The site on this Rhodobacterales globin poses a mixed chemical problem: its helices present methionine and aromatic side chains among aspartates and lysines, so a binder must cover nonpolar surface while accommodating nearby charges. The binder here is a nanobody. All structures and binding effects are computed estimates that await experimental testing.

Target sequence: MSITEHELRMVQACLDRLRDDFDTRSMYFYDALFTRAPHLKSMFRDDLAGQGMKFMSTLDTIVLKLDNEDALASRYKGLGDMHATIGVEAADFQPMEEALIDTMRDALGDDFTPELETAWRKAYAIVSENMIRRGGMTR

Starting nanobody: EVQLVESGGGLVQTGGSLRLSCTASGSSFSKRLFGWYRQVPGTQYELVAGILPAGIAFYEDSVKGRFTISRDNAKNTLYLQMNSLKPEDTGMYYCAGFEPGGSPKSWGQGTQVTVSS

A model of the two together, with the target as the first chain:
Amino acid sequence: MSITEHELRMVQACLDRLRDDFDTRSMYFYDALFTRAPHLKSMFRDDLAGQGMKFMSTLDTIVLKLDNEDALASRYKGLGDMHATIGVEAADFQPMEEALIDTMRDALGDDFTPELETAWRKAYAIVSENMIRRGGMTR
Amino acid sequence: EVQLVESGGGLVQTGGSLRLSCTASGSSFSKRLFGWYRQVPGTQYELVAGILPAGIAFYEDSVKGRFTISRDNAKNTLYLQMNSLKPEDTGMYYCAGFEPGGSPKSWGQGTQVTVSS
């Protein structure tokens, strides 16, 4: 499933709109994630102390070049290896996707249309598949 | 609606410590996300530390290892322990609570922290 140019622009515009609130949105993401997947709390605790408030800005940087996998290859490998080191498995990316969707729905309210949800799910699929493929995760 | 009152600010020397408190009333404190924000005059507010309902804490890079956020749900109180203070930490410190759905934050009036050389 590939993301269209229009869908990528929708995701980019969404991040533009939220940029002044990225640290707060990162907190919402992890709250939503740990509600959906409590087993991840202990795996992410040290990482959150180090990098947790940068989740949204990291995502923004990746989305800027999302249609060019090769431009992002070493970033995907680094992120994938980091998640494998803390014990995250490929299956854990499913609750992470849902937590991201929760975060965007909460932030945008009625502006979070079915079309924007589809675009975000496609963007996330590209990110997660690249992290899994290029990193050292099990399964 | 939650009302938030900050206290504990003051003048302190470089290397010193302060403990800020934020007392909340009229809300479901234990289920809310909270954060400490600061503003140096002429700048935007910056989230210094945040804490989830489950107690997991987040920190801005420049304060990691020096500041500790905590919450006491029985007292409806949020704390920020600030150690090894630097002049760059000078500013007005606010606690804020997050509403579900993300848009409006409840803010306190702020407490001034001044770190002298």
């Amino acid at each position: 499933m590939s993301i269209t140019e229009h869908e990528l622009r929708m995701v980019q515009a969404c991040l533009d709109r939220l940029r002044d609130d990225f640290d707060t949105r990162s907190m919402y993401f992890y709250d939503a994630l740990f509600t959906r997947a409590p087993h991840l709390k202990s795996m992410f605790r040290d990482d959150l102390a180090g990098q947790g408030m940068k989740f949204m800005s990291t995502l923004d940087t990746i989305v800027l070049k999302l249609d060019n996998e090769d431009a992002l290859a070493s970033r995907y490998k680094g992120l994938g290896d980091m998640h494998a080191t803390i014990g995250v498995e490929a299956a854990d990316f499913q609750p992470m996707e849902e937590a991201l969707i929760d975060t965007m729905r909460d932030a945008l309210g009625d502006d979070f249309t079915p079309e924007l949800e589809t675009a975000w799910r496609k963007a996330y699929a590209i990110v997660s598949e690249n992290m899994i493929r290029r990193g050292g995760m099990t399964r | 609606e939650v009302q938030l009152v900050e206290s504990g600010g003051g003048l302190v020397q470089t290397g010193g410590s302060l403990r800020l408190s934020c007392t909340a009333s009229g809300s479901s404190f234990s289920k809310r996300l909270f954060g400490w924000y600061r503003q140096v005059p002429g700048t935007q507010y910056e989230l210094v530390a945040g804490i989830l309902p489950a107690g997991i804490a987040f920190y801005e890079d420049s304060v990691k290892g020096r500041f500790t956020i905590s919450r006491d749900n029985a007292k409806n109180t949020l704390y920020l322990q600030m150690n090894s203070l630097k002049p760059e930490d000078t500013g007005m410190y606010y606690c804020a609570g997050f509403e579900p759905g993300g848009s409006p934050k409840s803010w306190g009036q702020g407490t001034q922290v001044t770190v002298s050389s």

Numbering runs sequentially along each chain rather than by an antibody scheme. Initially, the binder's CDR2 loop lies against target Met27, Tyr30 and Phe34, with CDR1 and CDR3 contacts alongside. Each round alters the running best, at first the starting nanobody. Changed residues always belong to the binder.

Round 1 changes Leu52 to Pro and Ala54 to Pro. Leu52 rests against target Met27, Tyr30, Asp31 and Phe34, while Ala54 grazes Lys41. Predicted binding worsens, and the starting design stays. The variant cannot be placed reliably, perhaps because the prolines, flanking the binder's existing Pro53, constrain the loop in an unsuitable shape.

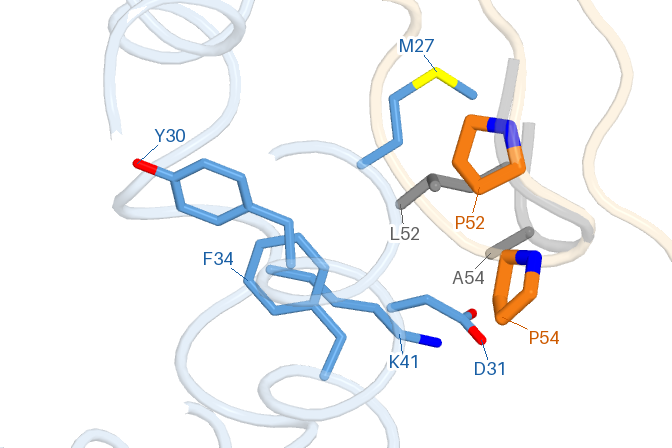
Leu52 to Pro and Ala54 to Pro are overlaid on the earlier pose near target Met27, Asp31 and Phe34, with old side chains gray, new ones orange and target residues blue. Here and below, any dashes link polar atoms that lie close in one sampled model; the discussion ignores those that don't recur across predictions.

Round 2 changes Leu52 to Thr, Ala54 to Leu and Ile56 to Leu. The first two have the contacts just described, and Ile56 meets target Phe34, Lys41 and Leu48. In this model, the changes appear to leave the nanobody better at binding, and all are carried forward. Thr52 still touches target Met27 and now hydrogen-bonds to Asp31. Leu54 makes a backbone hydrogen bond with that aspartate and covers target Phe34, while Leu56 meets Tyr30, Phe34 and Lys41. Satisfying the carboxylate while keeping the rings covered may outweigh the loss of binder Lys64's hydrogen bond to target Gly50, though no single change can be credited.

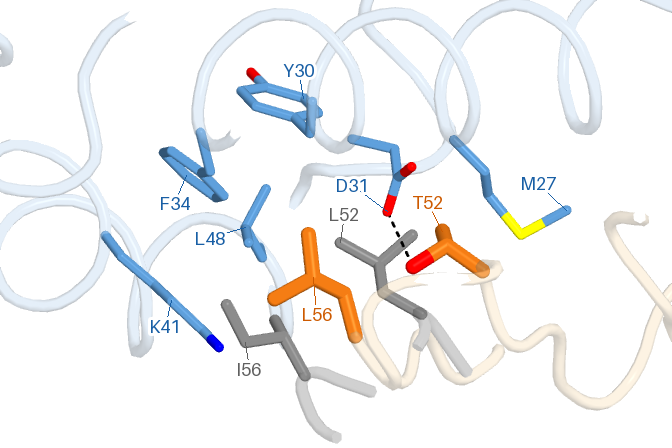
Ile56 to Leu and Leu52 to Thr are shown with target Met27, Tyr30, Asp31 and Phe34.

Round 3 changes Gly50 to Leu, Leu54 to Lys and Leu56 to Arg. Gly50 just reaches target Met27, and the leucines together contact Tyr30, Asp31, Phe34 and Lys41. This form is predicted to grip the target far less tightly and is dropped. No dependable pose emerges. Positive charges near target Lys41 may be repelled, and bulk at binder position 50 may crowd the interface.

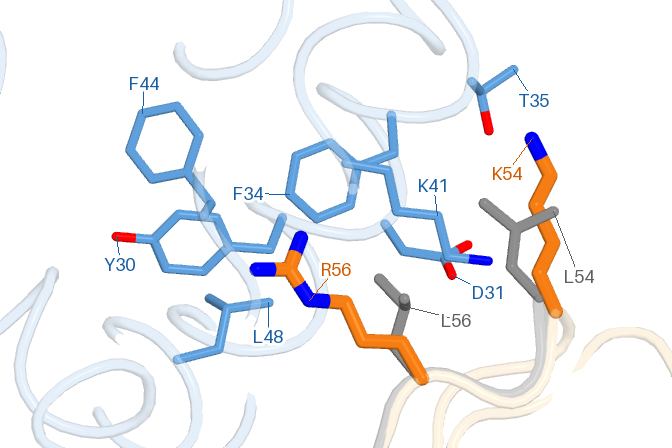
Leu56 to Arg and Leu54 to Lys are overlaid on the earlier pose beside target Asp31, Phe34 and Lys41.

Round 4 changes Pro53 to Ala, Tyr59 to Phe and Glu99 to Gln. All make glancing contacts: Pro53 with target Asp31, Tyr59 with Ala49 and Met53, and Glu99 with Arg25. For these changes, the computed verdict is unfavorable, and none is kept. Ala53 and Phe59 remain marginal, and Gln99 has no lasting contact. Such small differences do not explain the decline.

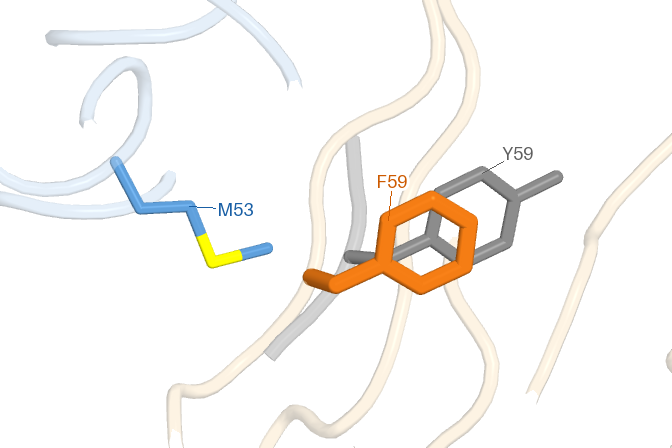
Tyr59 to Phe is shown beside target Met53.

Round 5 changes Leu33 to Phe in CDR1 and Ala57 to Ile. Leu33 lies against target Thr24, Met27 and Tyr28, whereas Ala57 has no regular partner. Predicted binding improves, making this the running best. Phe33 contacts target Met27, Tyr28 and Asp31, and Ile57 brushes Leu48. Elsewhere, binder Leu56 gains contact with target Asp31, binder Pro100 with target Tyr28, and binder Lys105 hydrogen-bonds to target Thr24. The larger ring may seat the loops more snugly, but its effect is not separated from that of Ile57.

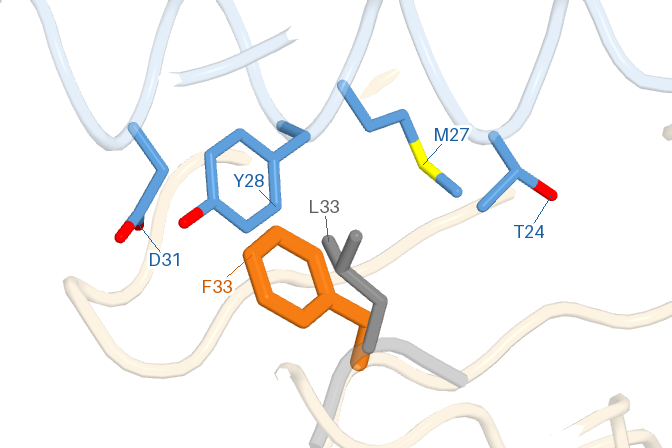
Leu33 to Phe is shown with target Thr24, Met27, Tyr28 and Asp31.

Round 6 changes Leu56 to Tyr, Phe58 to Tyr and Tyr59 to Ser. Leu56 touches target Tyr30, Asp31, Phe34 and Lys41. Phe58 nestles among target Met27, Tyr30, Leu48, Gly52 and Met53, while Tyr59 skims Ala49, Gly50 and Met53. In this model, the binder appears far worse at binding, so the running best stands. Its placement becomes uncertain, possibly because the added hydroxyls lack room or partners on this largely nonpolar patch.

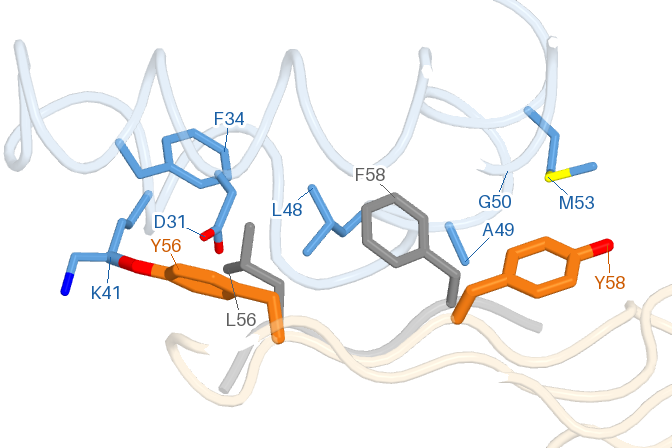
Leu56 to Tyr and Phe58 to Tyr appear with target Phe34, Lys41, Leu48 and Met53.

Round 7 changes Phe33 to His, Leu54 to Tyr and Tyr59 to Leu. Phe33 covers target Met27, Tyr28 and Asp31, Leu54 engages Asp31 and Phe34, and Tyr59 is peripheral. This form is expected to hold the target much less tightly and is discarded. Its contacts cannot be assigned. Histidine is smaller and more polar than phenylalanine, and tyrosine may fit poorly where leucine sat.

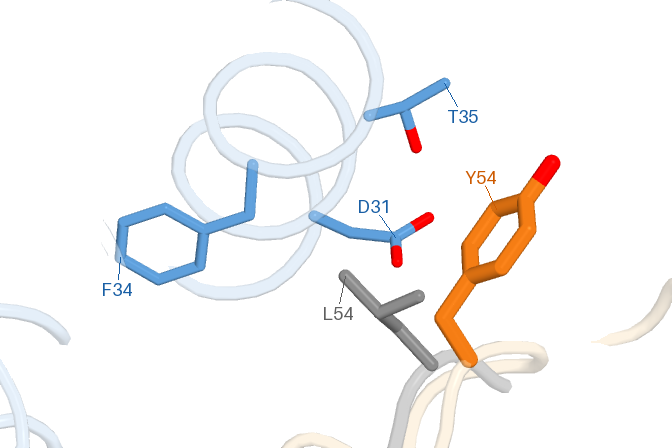
Leu54 to Tyr appears with target Asp31, Phe34 and Thr35.

Round 8 changes Phe58 to Leu, Tyr59 to Pro and Pro100 to Thr. Phe58 occupies the patch around target Tyr30 and Met53, Tyr59 borders it, and Pro100 leans on target Tyr28. Here the computed verdict is strongly unfavorable, and the changes are dropped. The model finds no convincing arrangement. Lost ring contacts could be responsible, as could backbone distortion by Pro59.

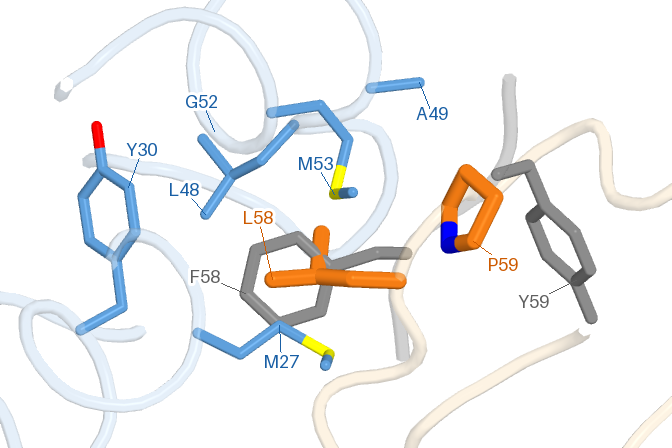
Phe58 to Leu and Tyr59 to Pro appear with target Met27, Tyr30, Leu48 and Met53.

Round 9 changes Thr52 to Arg, Leu56 to Phe and Gly101 to Ile. Thr52 hydrogen-bonds to target Asp31, Leu56 covers Tyr30 and Phe34, and Gly101 makes a backbone hydrogen bond with target Asp106. Predicted binding worsens sharply, leaving the running best in place. No pose is well supported. Every replacement adds bulk, so crowding is a plausible cause.

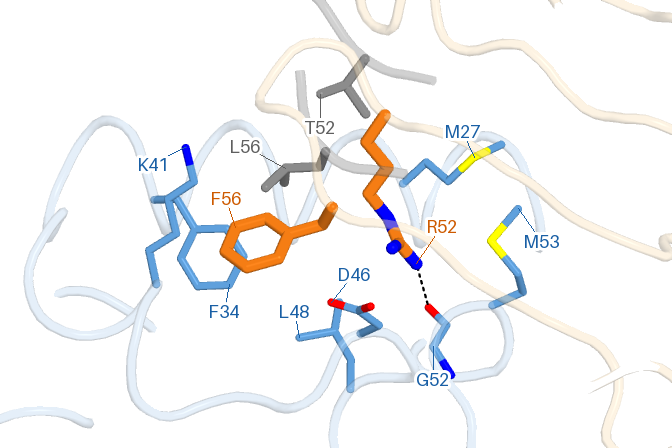
Leu56 to Phe and Thr52 to Arg are drawn with target Met27, Phe34, Lys41 and Asp46.

Round 10 changes Thr52 to Arg and Lys105 to His. Thr52 contacts target Met27 and Asp31, while Lys105 forms a salt bridge with target Asp21 and a hydrogen bond with Thr24. In this model, the pair appears to leave binding far weaker and is not kept. The binding geometry is unresolved. Although arginine complements aspartate in charge, it may be too long here, and a short, mostly neutral histidine is unlikely to preserve the salt bridge.

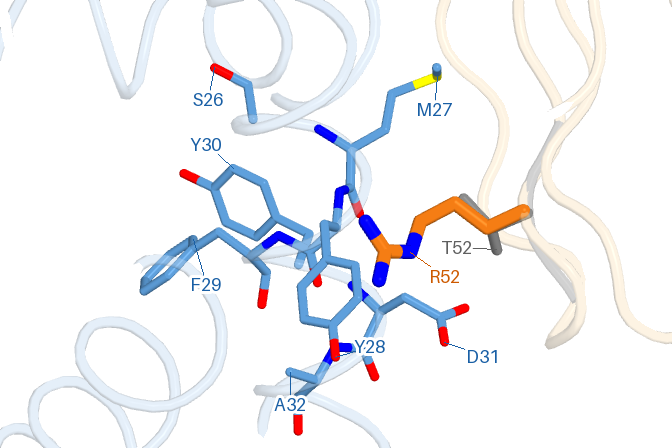
Thr52 to Arg is overlaid on the earlier pose beside target Met27, Tyr30 and Asp31.

Round 11 changes Ile51 to Leu, Gly101 to Phe and Gly102 to Ala. Ile51 grazes target Met27, and Gly101 bonds to target Asp106, which Gly102 only brushes. This form is predicted to grip far less tightly and is set aside. It has no trustworthy placement. Position 101 may need glycine's small size or backbone freedom to approach the aspartate.

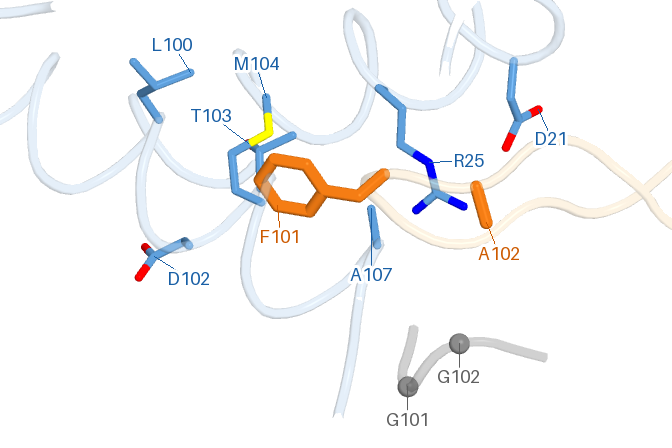
Gly101 to Phe and Gly102 to Ala are overlaid on the earlier pose near target Arg25, Thr103 and Ala107.

Round 12 changes Gly102 to Ser, Ser103 to Gly and Pro104 to Arg. Of these CDR3 residues, only Gly102 reaches the target, lightly, at Asp106. For this set, the computed verdict is favorable, and it becomes the running best. None of the new residues makes a persistent target contact, and binder Leu56 loses its contact with target Asp31. The contacts do not explain the gain, though altered loop flexibility might.

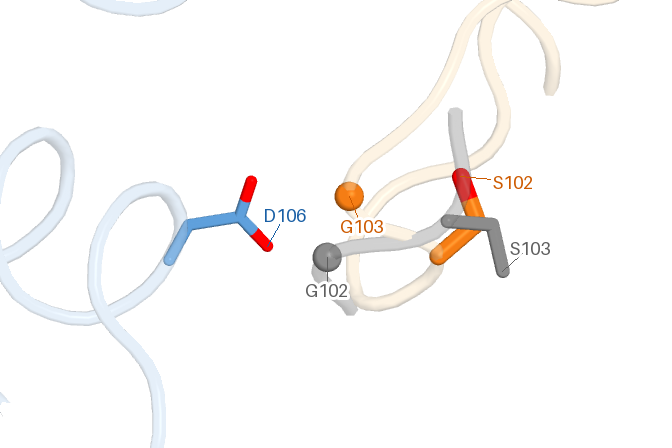
Gly102 to Ser and Ser103 to Gly are drawn with target Asp106.

Round 13 changes Leu54 to Asn, Leu56 to Asp and Phe58 to Tyr. Both leucines touch target Phe34, and Phe58 meets Met27, Tyr30, Gly52 and Met53. Predicted binding worsens greatly, and the variant is dropped. No reliable complex results, probably because polar groups are costly to pull from water onto a nonpolar surface.

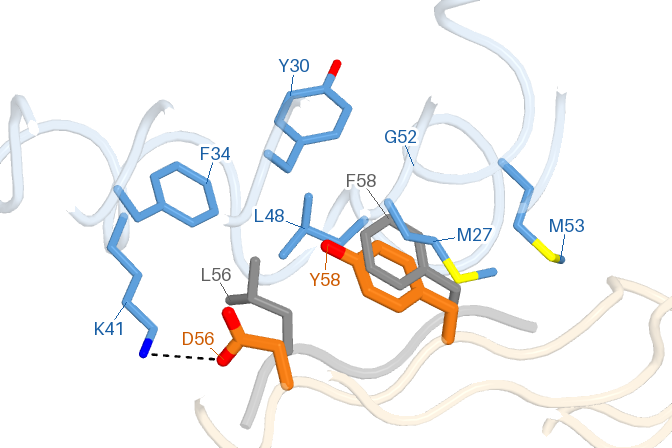
Phe58 to Tyr and Leu56 to Asp are shown with target Tyr30, Phe34, Lys41 and Met53.

Round 14 changes Leu56 to Met, Phe58 to Arg and Pro100 to Asn. Leu56 and Phe58 both contact target Tyr30, and Pro100 rests on target Tyr28. In this model, the binder appears much worse at binding, so the running best holds. The pose is uncertain. Arginine would bring charge among the target's methionines, and asparagine would remove proline's rigid, nonpolar ring, either of which could be costly.

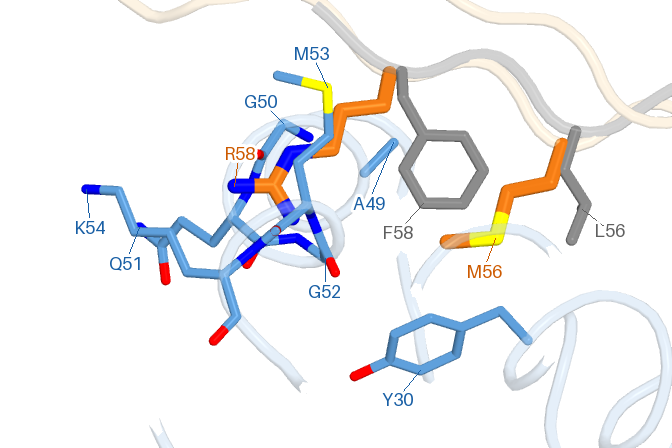
Phe58 to Arg and Leu56 to Met are overlaid on the earlier pose near target Tyr30, Gly52 and Met53.

Round 15 changes Gly50 to Asp, Gly101 to Arg and Lys105 to Met. Gly50 borders target Met27, Gly101 bonds to Asp106, and Lys105 engages Asp21 and Thr24. This form is expected to grip far more loosely and is not retained. It lacks a credible pose. Methionine cannot form the salt bridge, and neither glycine site may have room for a side chain.

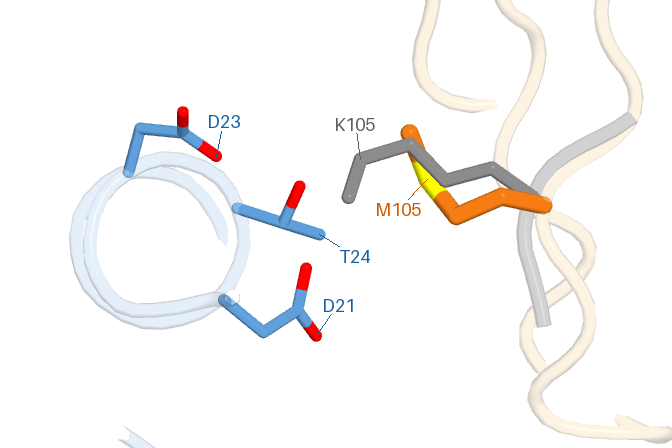
Lys105 to Met is overlaid on the earlier pose beside target Asp21, Asp23 and Thr24.

Round 16 changes Thr52 to Ala, Leu56 to Phe and Tyr59 to Met. Thr52 bonds to target Asp31, Leu56 meets Tyr30, Phe34 and Lys41, and Tyr59 skims target Gly50 and Met53. The computed verdict on these changes is strongly unfavorable, and they are discarded. No clear binding mode emerges. Losing threonine's hydroxyl or overfilling position 56 may contribute.

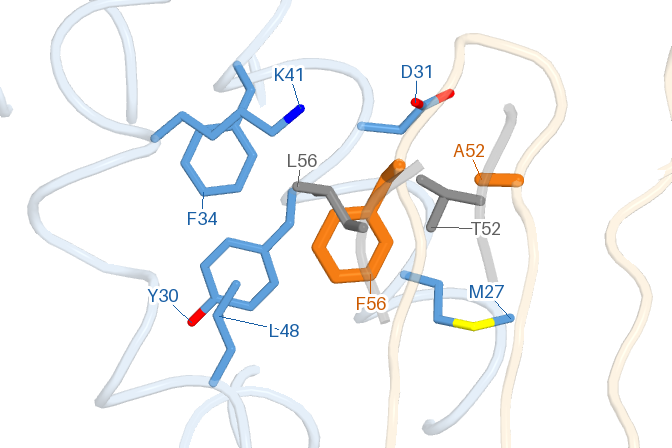
Leu56 to Phe and Thr52 to Ala appear with target Met27, Tyr30, Asp31 and Phe34.

The overall best is the round 12 design, which combines the changes of rounds 2, 5 and 12. It is predicted to bind far better than the start, with a confidently modelled interface.

Final sequence: EVQLVESGGGLVQTGGSLRLSCTASGSSFSKRFFGWYRQVPGTQYELVAGITPLGLIFYEDSVKGRFTISRDNAKNTLYLQMNSLKPEDTGMYYCAGFEPGSGRKSWGQGTQVTVSS

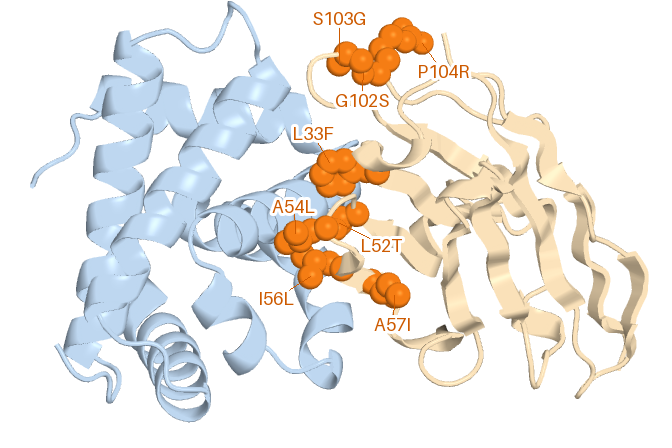
The final complex shows the target in pale blue and the binder in pale orange, with side chains that differ from the start as orange spheres.

The predictions favor a nonpolar core with well-placed polar partners. Binder positions 33 and 58 suit phenylalanines against target Met27 and its neighboring tyrosines, positions 54 and 56 suit leucines over target Phe34, and binder Pro100 covers target Tyr28. The target's Asp31 pairs with a small hydroxyl-bearing Thr52, its Asp106 with Gly101 through a backbone hydrogen bond, and its Asp21 with a positive Lys105. In the binder's framework, Tyr37 and Leu47 meet target Asp23, and Asp61 forms a salt bridge with target Lys54. Because the changes come in groups, these individual preferences remain inferences. The predictions disfavor extra prolines in CDR2, polar or charged replacements at binder positions 54, 56 and 58, aromatic rings at 56, bulk at 50, 52 or 101, and loss of the charge at 105.